Side-chain requirements of a minibinder against UPF0301 protein HIMB11_01782

A surface that mixes hydrocarbon, exposed backbone and charge poses a chemical problem: a binder must cover the nonpolar parts without leaving the polar groups stripped of water and unpaired. The site examined here, on the alphaproteobacterial UPF0301 protein HIMB11_01782, was of this kind. All structures and outcomes below were predicted computationally, and none was checked by experiment.

Target sequence, possibly one domain of the protein: MNTDPSSLNSRSLSGQFLIAMPGMGDPRFDKSLIFLCDHTEEGAMGLIVNKPIIETDFAEICDFLDIDCPQERDVPVLYGGPVDTQKGLVLHSPEFHTTKSNELSSSAYSLTGTRDVIEAMAQGVGPKSAFLAMGYAGWGAGQLEQELKQNAWLVGTCDHDLIFGDDHDVKWEMALMQAGVDPRLLMPSVGHA

Starting binder, 63 residues: MEEVVRRELKGKTFAILQDYDKNGKPIYFVDKPSKFEFIHLEKWDTLEEAEEELERYMEEFAQ

The predicted pose of the binder on its target:
Amino acid sequence: MNTDPSSLNSRSLSGQFLIAMPGMGDPRFDKSLIFLCDHTEEGAMGLIVNKPIIETDFAEICDFLDIDCPQERDVPVLYGGPVDTQKGLVLHSPEFHTTKSNELSSSAYSLTGTRDVIEAMAQGVGPKSAFLAMGYAGWGAGQLEQELKQNAWLVGTCDHDLIFGDDHDVKWEMALMQAGVDPRLLMPSVGHA
Amino acid sequence: MEEVVRRELKGKTFAILQDYDKNGKPIYFVDKPSKFEFIHLEKWDTLEEAEEELERYMEEFAQ
């Protein structure tokens, strides 16, 4: 019997989900589902995929940027996390590419933070799947690993429809179920009847 | 879009970028060190306002 667990310290979780567990203690991440964009020894970065910004839509973003948006576009605008909430990033399918797009090494997706992706989406020639995140979640060196040891997050396999789907309210529960966890067993109210 | 101010702190670069609105009036954006480029969803109407924001970023970074 031979397994090699010695690589655990160097294993990147880029391209996977982080699913907020009930006891994690930071209300900004309560019931959040995070797509992890980058994870190295120097830290990590991810985008919340299930918290739409109610007060802002894609047309308003285009107007702010002086980008002509001649038709309504169904591009979700999401709260990506608490860091740099005045900055935007687009997570998107890989068939759309500019010289400034960042191909994410452990997934089929790209991250673009330049005006041209917004212009393309406004004109109907953008990525097939996309959302605009305002802000992001960040971890310093060793921080995510320590939070994982404290059971703040469950790691899940990413799912295209959970990343880009419109039913944001169910994404956290669906990610848990796909990871083999019944969300009703995590919540105290499940056991009180 | 053109870089009009550059400052360095602890080997990291902070900058102010200038562009123009539809009427030809200058507008400004503030960059701080980052692994990724970001779409700026906040802009400044004067260089003085952008410089105040730049200094706030640098003070935050120095902590």
């Amino acid at each position: 019997m031979n397994t090699d667990p010695s690589s655990l310290n160097s294993r990147s979780l880029s391209g996977q989900f982080l699913i907020a567990m009930p006891g994690m203690g930071d209300p900004r991440f309560d019931k959040s589902l995070i797509f992890l964009c980058d994870h190295t020894e120097e830290g990590a970065m991810g985008l919340i995929v299930n918290k739409p910004i109610i007060e802002t839509d894609f047309a308003e973003i285009c107007d702010f940027l002086d980008i002509d948006c001649p038709q309504e576009r169904d591009v979700p605008v999401l709260y990506g996390g608490p860091v740099d909430t005045q900055k935007g990033l687009v997570l998107h399918s890989p068939e759309f590419h500019t010289t400034k797009s960042n191909e994410l090494s452990s997934s089929a997706y790209s991250l673009t933070g330049t005006r041209d992706v917004i212009e393309a989406m406004a004109q109907g020639v953008g990525p097939k799947s996309a959302f605009l995140a305002m802000g992001y979640a960040g971890w310093g060196a060793g921080q995510l690993e320590q939070e994982l040891k404290q059971n703040a997050w469950l790691v899940g396999t990413c799912d295209h429809d959970l990343i880009f789907g419109d039913d944001h309210d169910v994404k956290w529960e669906m990610a848990l179920m796909q990871a083999g966890v019944d969300p009703r067993l995590l919540m105290p109210s499940v056991g009180h009847a | 879009m053109e870089e009009v101010v550059r400052r360095e702190l602890k080997g990291k670069t902070f900058a102010i970028l200038q562009d123009y609105d539809k009427n030809g009036k200058p507008i400004y954006f503030v960059d701080k060190p980052s692994k990724f480029e970001f779409i700026h969803l906040e802009k400044w109407d004067t260089l003085e306002e952008a410089e105040e924001e730049l200094e706030r970023y640098m003070e935050e970074f120095a902590q």

The starting binder met the target mainly through a long loop. Binder I39 and L41 lay against a hydrophobic patch that included target I61, L65 and M134, and made backbone hydrogen bonds to target G88, G113 and Q86. Binder K32, K35 and E37 formed salt bridges with target D84, D38 and K100, respectively. Each mutant was made from, and compared with, the best design so far, called the working design.

The loop mutant K32R/K35P/F36V/F38M ranked better and became the working design. The salt bridges from positions 32 and 35 disappeared, although R32 still touched target D84 and P35 now lay against target M45 and Y136. V36 met target L89 in place of M45, N102 and L111. M38 kept the phenylalanine's packing partners and added target G88, but lost a backbone bond to target G113. Nearby, binder D31 gained a salt bridge with target K87. Smaller or more flexible nonpolar side chains may have seated the loop better, but no single mutation could be credited.

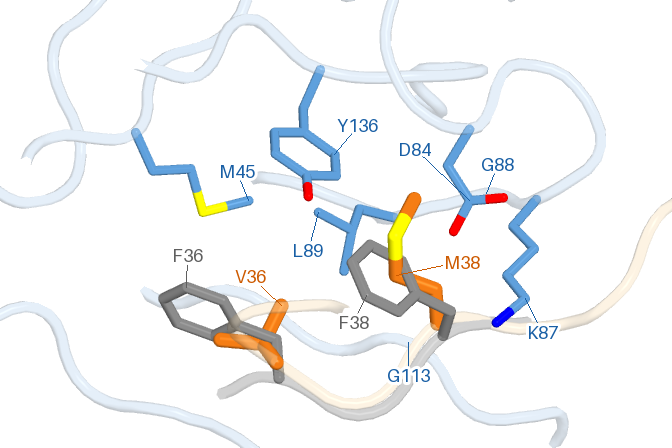
F38M and F36V near target M45, K87, L89 and Y136, with old side chains in gray, new ones in orange and target residues in blue. In every panel, a dashed line is a polar contact in that particular model; the text goes by what most predictions agree on, which may be fewer bonds.

With S34V/V36I/L41W/Y57H, predicted affinity decreased sharply, and no reliable binding pose emerged. Previously, L41 had sat among target I61, L65 and M134, while Y57, in the binder's first helix, had hydrogen-bonded to target Q86. Tryptophan may have been too large for the leucine's place, though the other mutations could also have contributed.

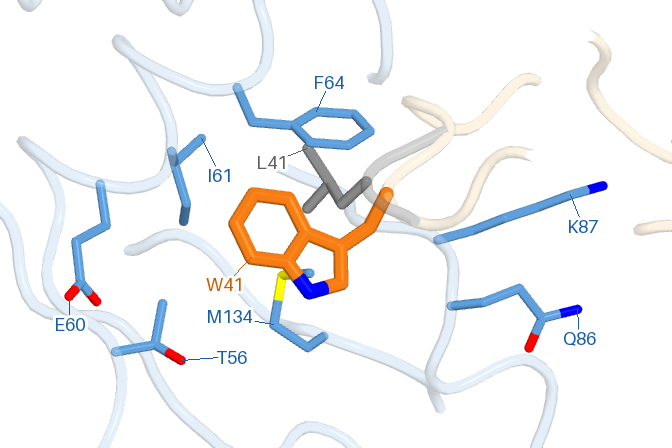
L41W with target I61, F64, Q86 and M134.

L41H alone ranked far worse. The histidine kept the backbone bond to target Q86 and added a hydrogen bond to the backbone of target T85, but no longer reached target L65 or G88. A polar ring was apparently a poor substitute for hydrocarbon in this patch, even when it found a hydrogen-bonding partner.

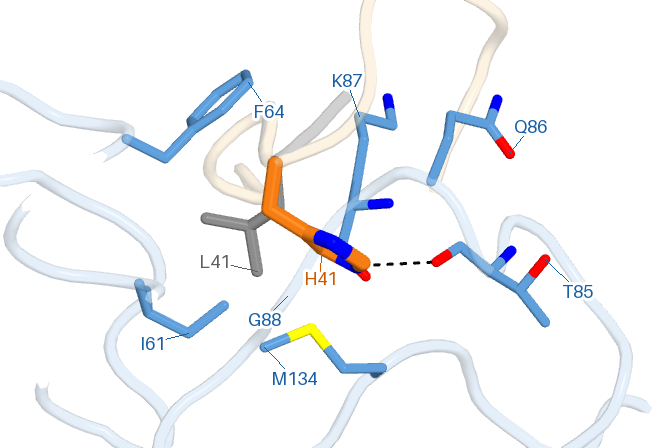
L41H with target I61, T85, Q86, G88 and M134.

Predicted binding was also greatly reduced by K22H/S34V/E37A/E42F. H22 gained a hydrogen bond to target D66, and position 34 remained marginal to the interface. However, A37 gave up the glutamate's packing on target T114, and F42 lost the backbone bond to target Q86. Either loss could have loosened the loop, but their effects were not separated.

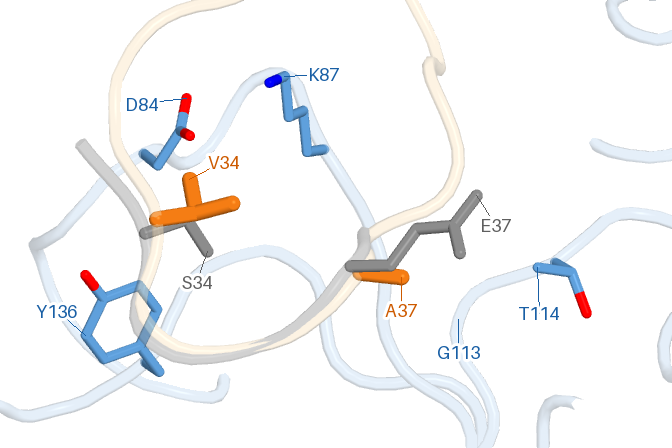
E37A and S34V with target D84, K87, G113 and T114.

The mutant V36R/I39K/L41F/K43F ranked far worse and could not be placed on the target with confidence. It put charged side chains where V36 had covered target L89 and I39 had covered target L65, and aromatic rings at positions 41 and 43. The cost of burying charge on nonpolar surface was a plausible cause, though not an isolated one.

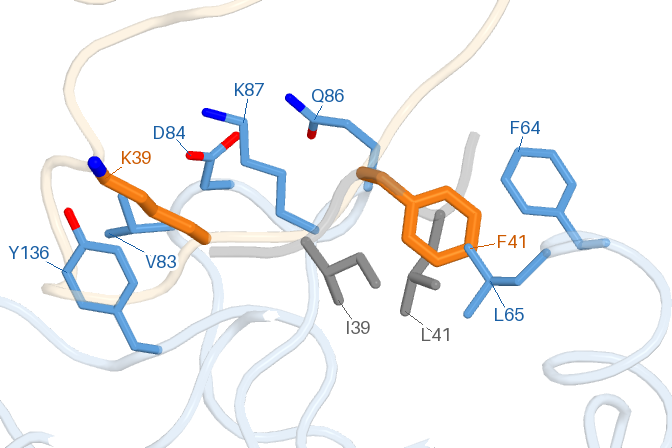
L41F and I39K, laid onto the earlier design's pose, with target F64, L65, Q86 and K87.

R32P was predicted to strengthen binding and was carried forward. The arginine had rested on target D84 without forming a salt bridge, whereas the proline lay against target K87 and accepted a hydrogen bond from it through its backbone carbonyl. Because proline restricts backbone rotation, it may have held the start of the loop in a suitable shape.

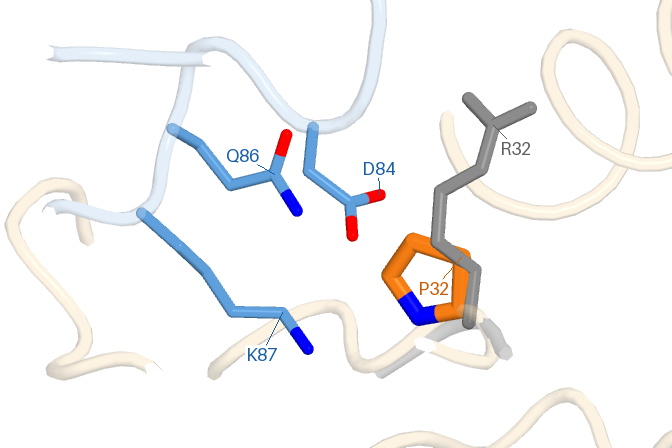
R32P with target D84, Q86 and K87.

H40F left predicted binding essentially unchanged and was not kept. Both rings lay against target K87, suggesting that this contact did not need histidine's polar atoms. Binder S34 gained hydrogen bonds to target D84 and K87, without evident benefit.

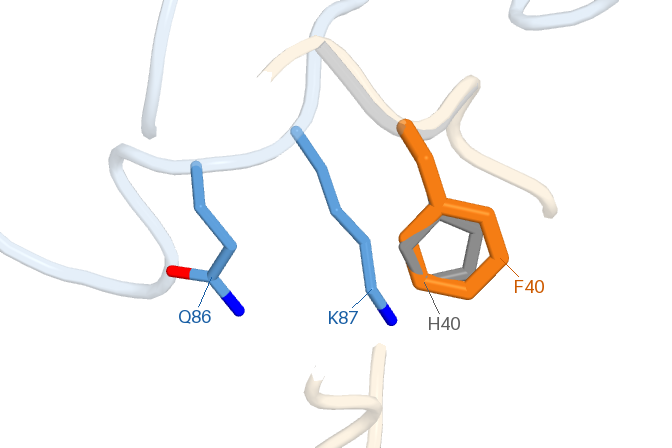
H40F beside target Q86 and K87.

For F29L/E37K/L41Y/E42I, predicted affinity decreased steeply. Binder F29, in a strand, had only grazed the target, but the other positions were more involved. K37 lost the glutamate's salt bridge with target K100, and I42 lost the backbone bond to target Q86. Y41, much like the earlier histidine, bonded to the backbone of target T85 and lost contact with target L65, as well as L132. Any of these losses could have contributed.

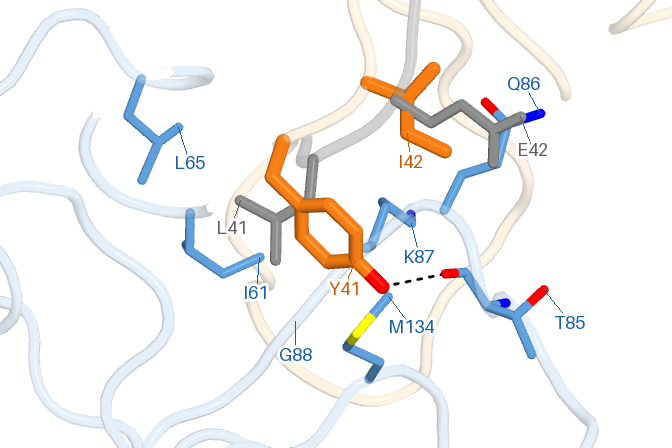
L41Y and E42I with target I61, L65, T85, Q86 and M134.

K43Y ranked about the same as the working design, which was retained. Tyrosine lay against target F64 as the lysine had, so an aromatic partner for that ring seemed to offer no more than lysine's methylene groups.

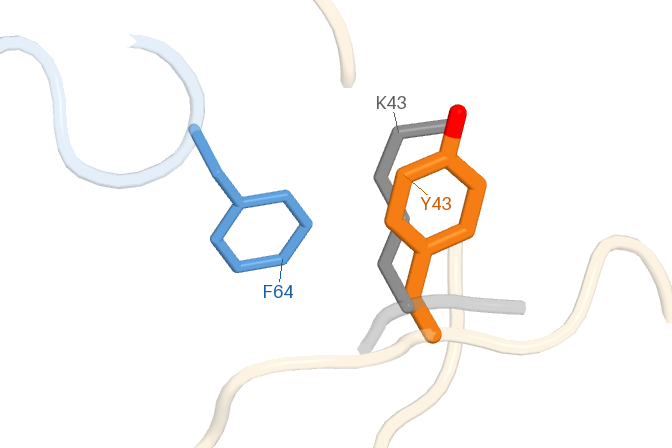
K43Y beside target F64.

Predicted binding was virtually unchanged by K10E/P26E/H40F/E42A, and these mutations were set aside. Binder positions 10 and 26 made no persistent target contact before or after, and F40 again lay on target K87. Unlike phenylalanine and isoleucine in the earlier mutants, alanine at 42 preserved the backbone bond to target Q86. This suggested that the main chain mattered more there than the glutamate's charge.

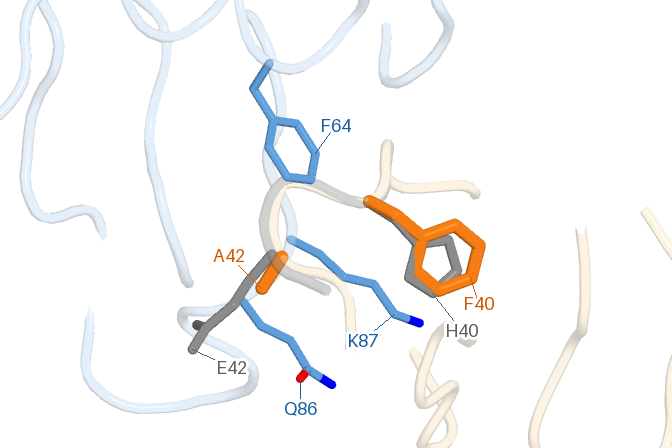
H40F and E42A with target F64, Q86 and K87.

K43R made no appreciable difference to the ranking and was not adopted. Arginine kept the contact with target F64. Lysine, tyrosine and arginine thus appeared interchangeable, perhaps because each offered enough carbon surface to that ring.

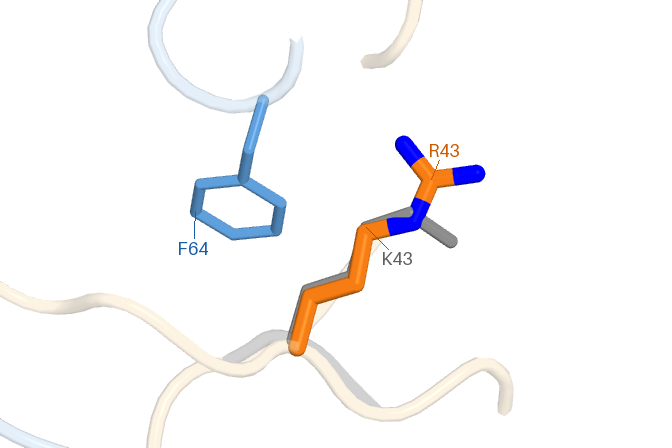
K43R beside target F64.

Predicted affinity increased with Y57W, which entered the working design. From the binder's helix, the tyrosine had packed against target D84 and Q86 and hydrogen-bonded to Q86 and the T85 backbone. Tryptophan gave up the bond to T85, kept the other contacts and extended to target V83. The larger indole probably covered more of this target loop while still supplying a hydrogen-bond donor.

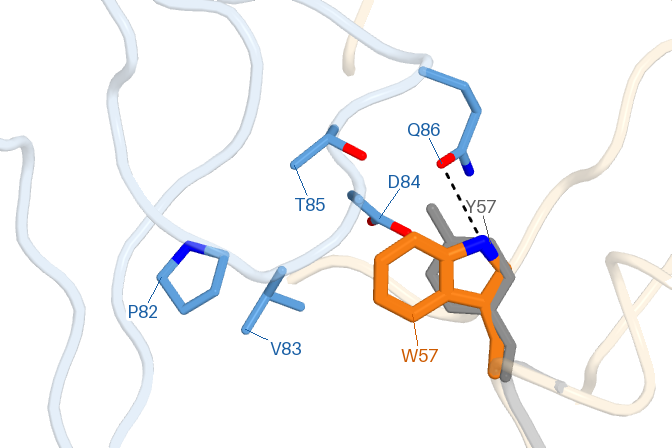
Y57W with target V83, D84, T85 and Q86.

The loop mutant W44L ranked level with the working design and was not pursued. Leucine scarcely reached target Q86, on which the tryptophan had rested, and binder V30 and W57 lost their hydrogen bonds to that residue. New packing by binder F29, E42 and E53, on target F64, M134 and Q86 respectively, may have compensated.

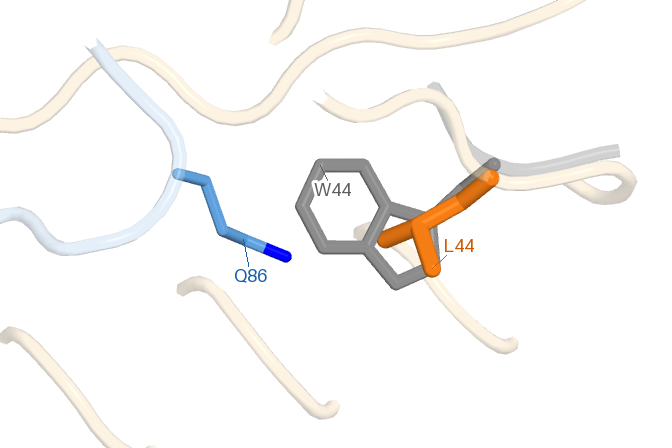
W44L beside target Q86.

D31Y/P33R/H40Y/L41H was predicted to weaken binding severely, and gave no dependable pose. It removed the carboxylate that had paired with target K87, replaced a loop proline and altered the ring at 40. Since L41H had been very damaging alone, it may have sufficed to explain the result, leaving the other mutations unjudged.

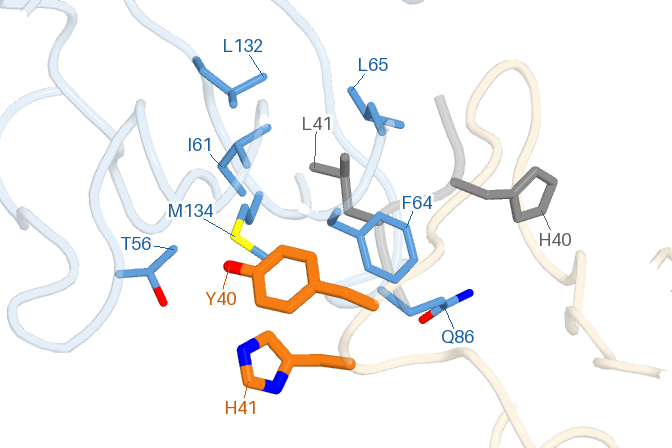
L41H and H40Y, laid onto the earlier design's pose, with target I61, L65, Q86 and M134.

L41I ranked worse, though by less than L41H had. Isoleucine retained target I61, M134 and the backbone bond to target Q86, but lost target L65, G88 and L132 while picking up K87. As the two side chains are nonpolar isomers, shape was the likely cause: branching closer to the backbone seemed to leave part of the patch uncovered.

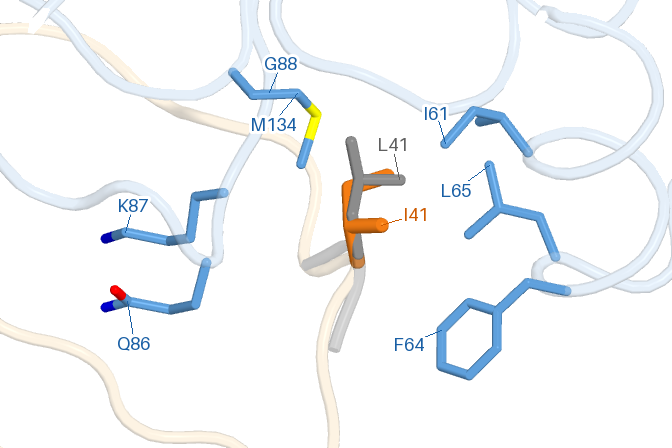
L41I with target I61, L65, G88 and M134.

The best design overall carried K32P/K35P/F36V/F38M/Y57W relative to the start. It ranked far better than the starting binder, and its interface was predicted with confidence.

Final binder: MEEVVRRELKGKTFAILQDYDKNGKPIYFVDPPSPVEMIHLEKWDTLEEAEEELERWMEEFAQ

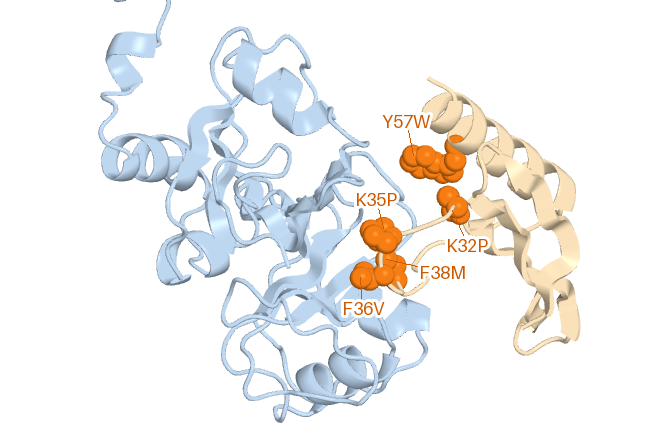
The whole final complex, with the target in pale blue, the binder in pale orange and side chains that differ from the start as orange spheres.

Taken together, the predictions favored a nonpolar binder loop held by backbone hydrogen bonds to target Q86, G88 and G113. Leucine at binder position 41, against target I61, L65, L132 and M134, was the clearest preference, since every mutant that replaced it ranked lower. Beside it, I39 combined packing on target L65 with backbone bonding, although it was never varied alone. Proline at 32 and tryptophan at 57 each improved predicted binding individually, whereas P35, V36 and M38, covering target M45, L89 and Y136, were supported only within a combined mutant. Acidic side chains at binder 31 and 37 complemented target K87 and K100, though their separate value was not established. Binder positions 40, 43 and 44 tolerated the substitutions tried. The predictions argued against rings or β-branching at 41 and, less certainly, against charge at 36 and 39 or bulky nonpolar side chains at 42 that might disturb the backbone bond to target Q86.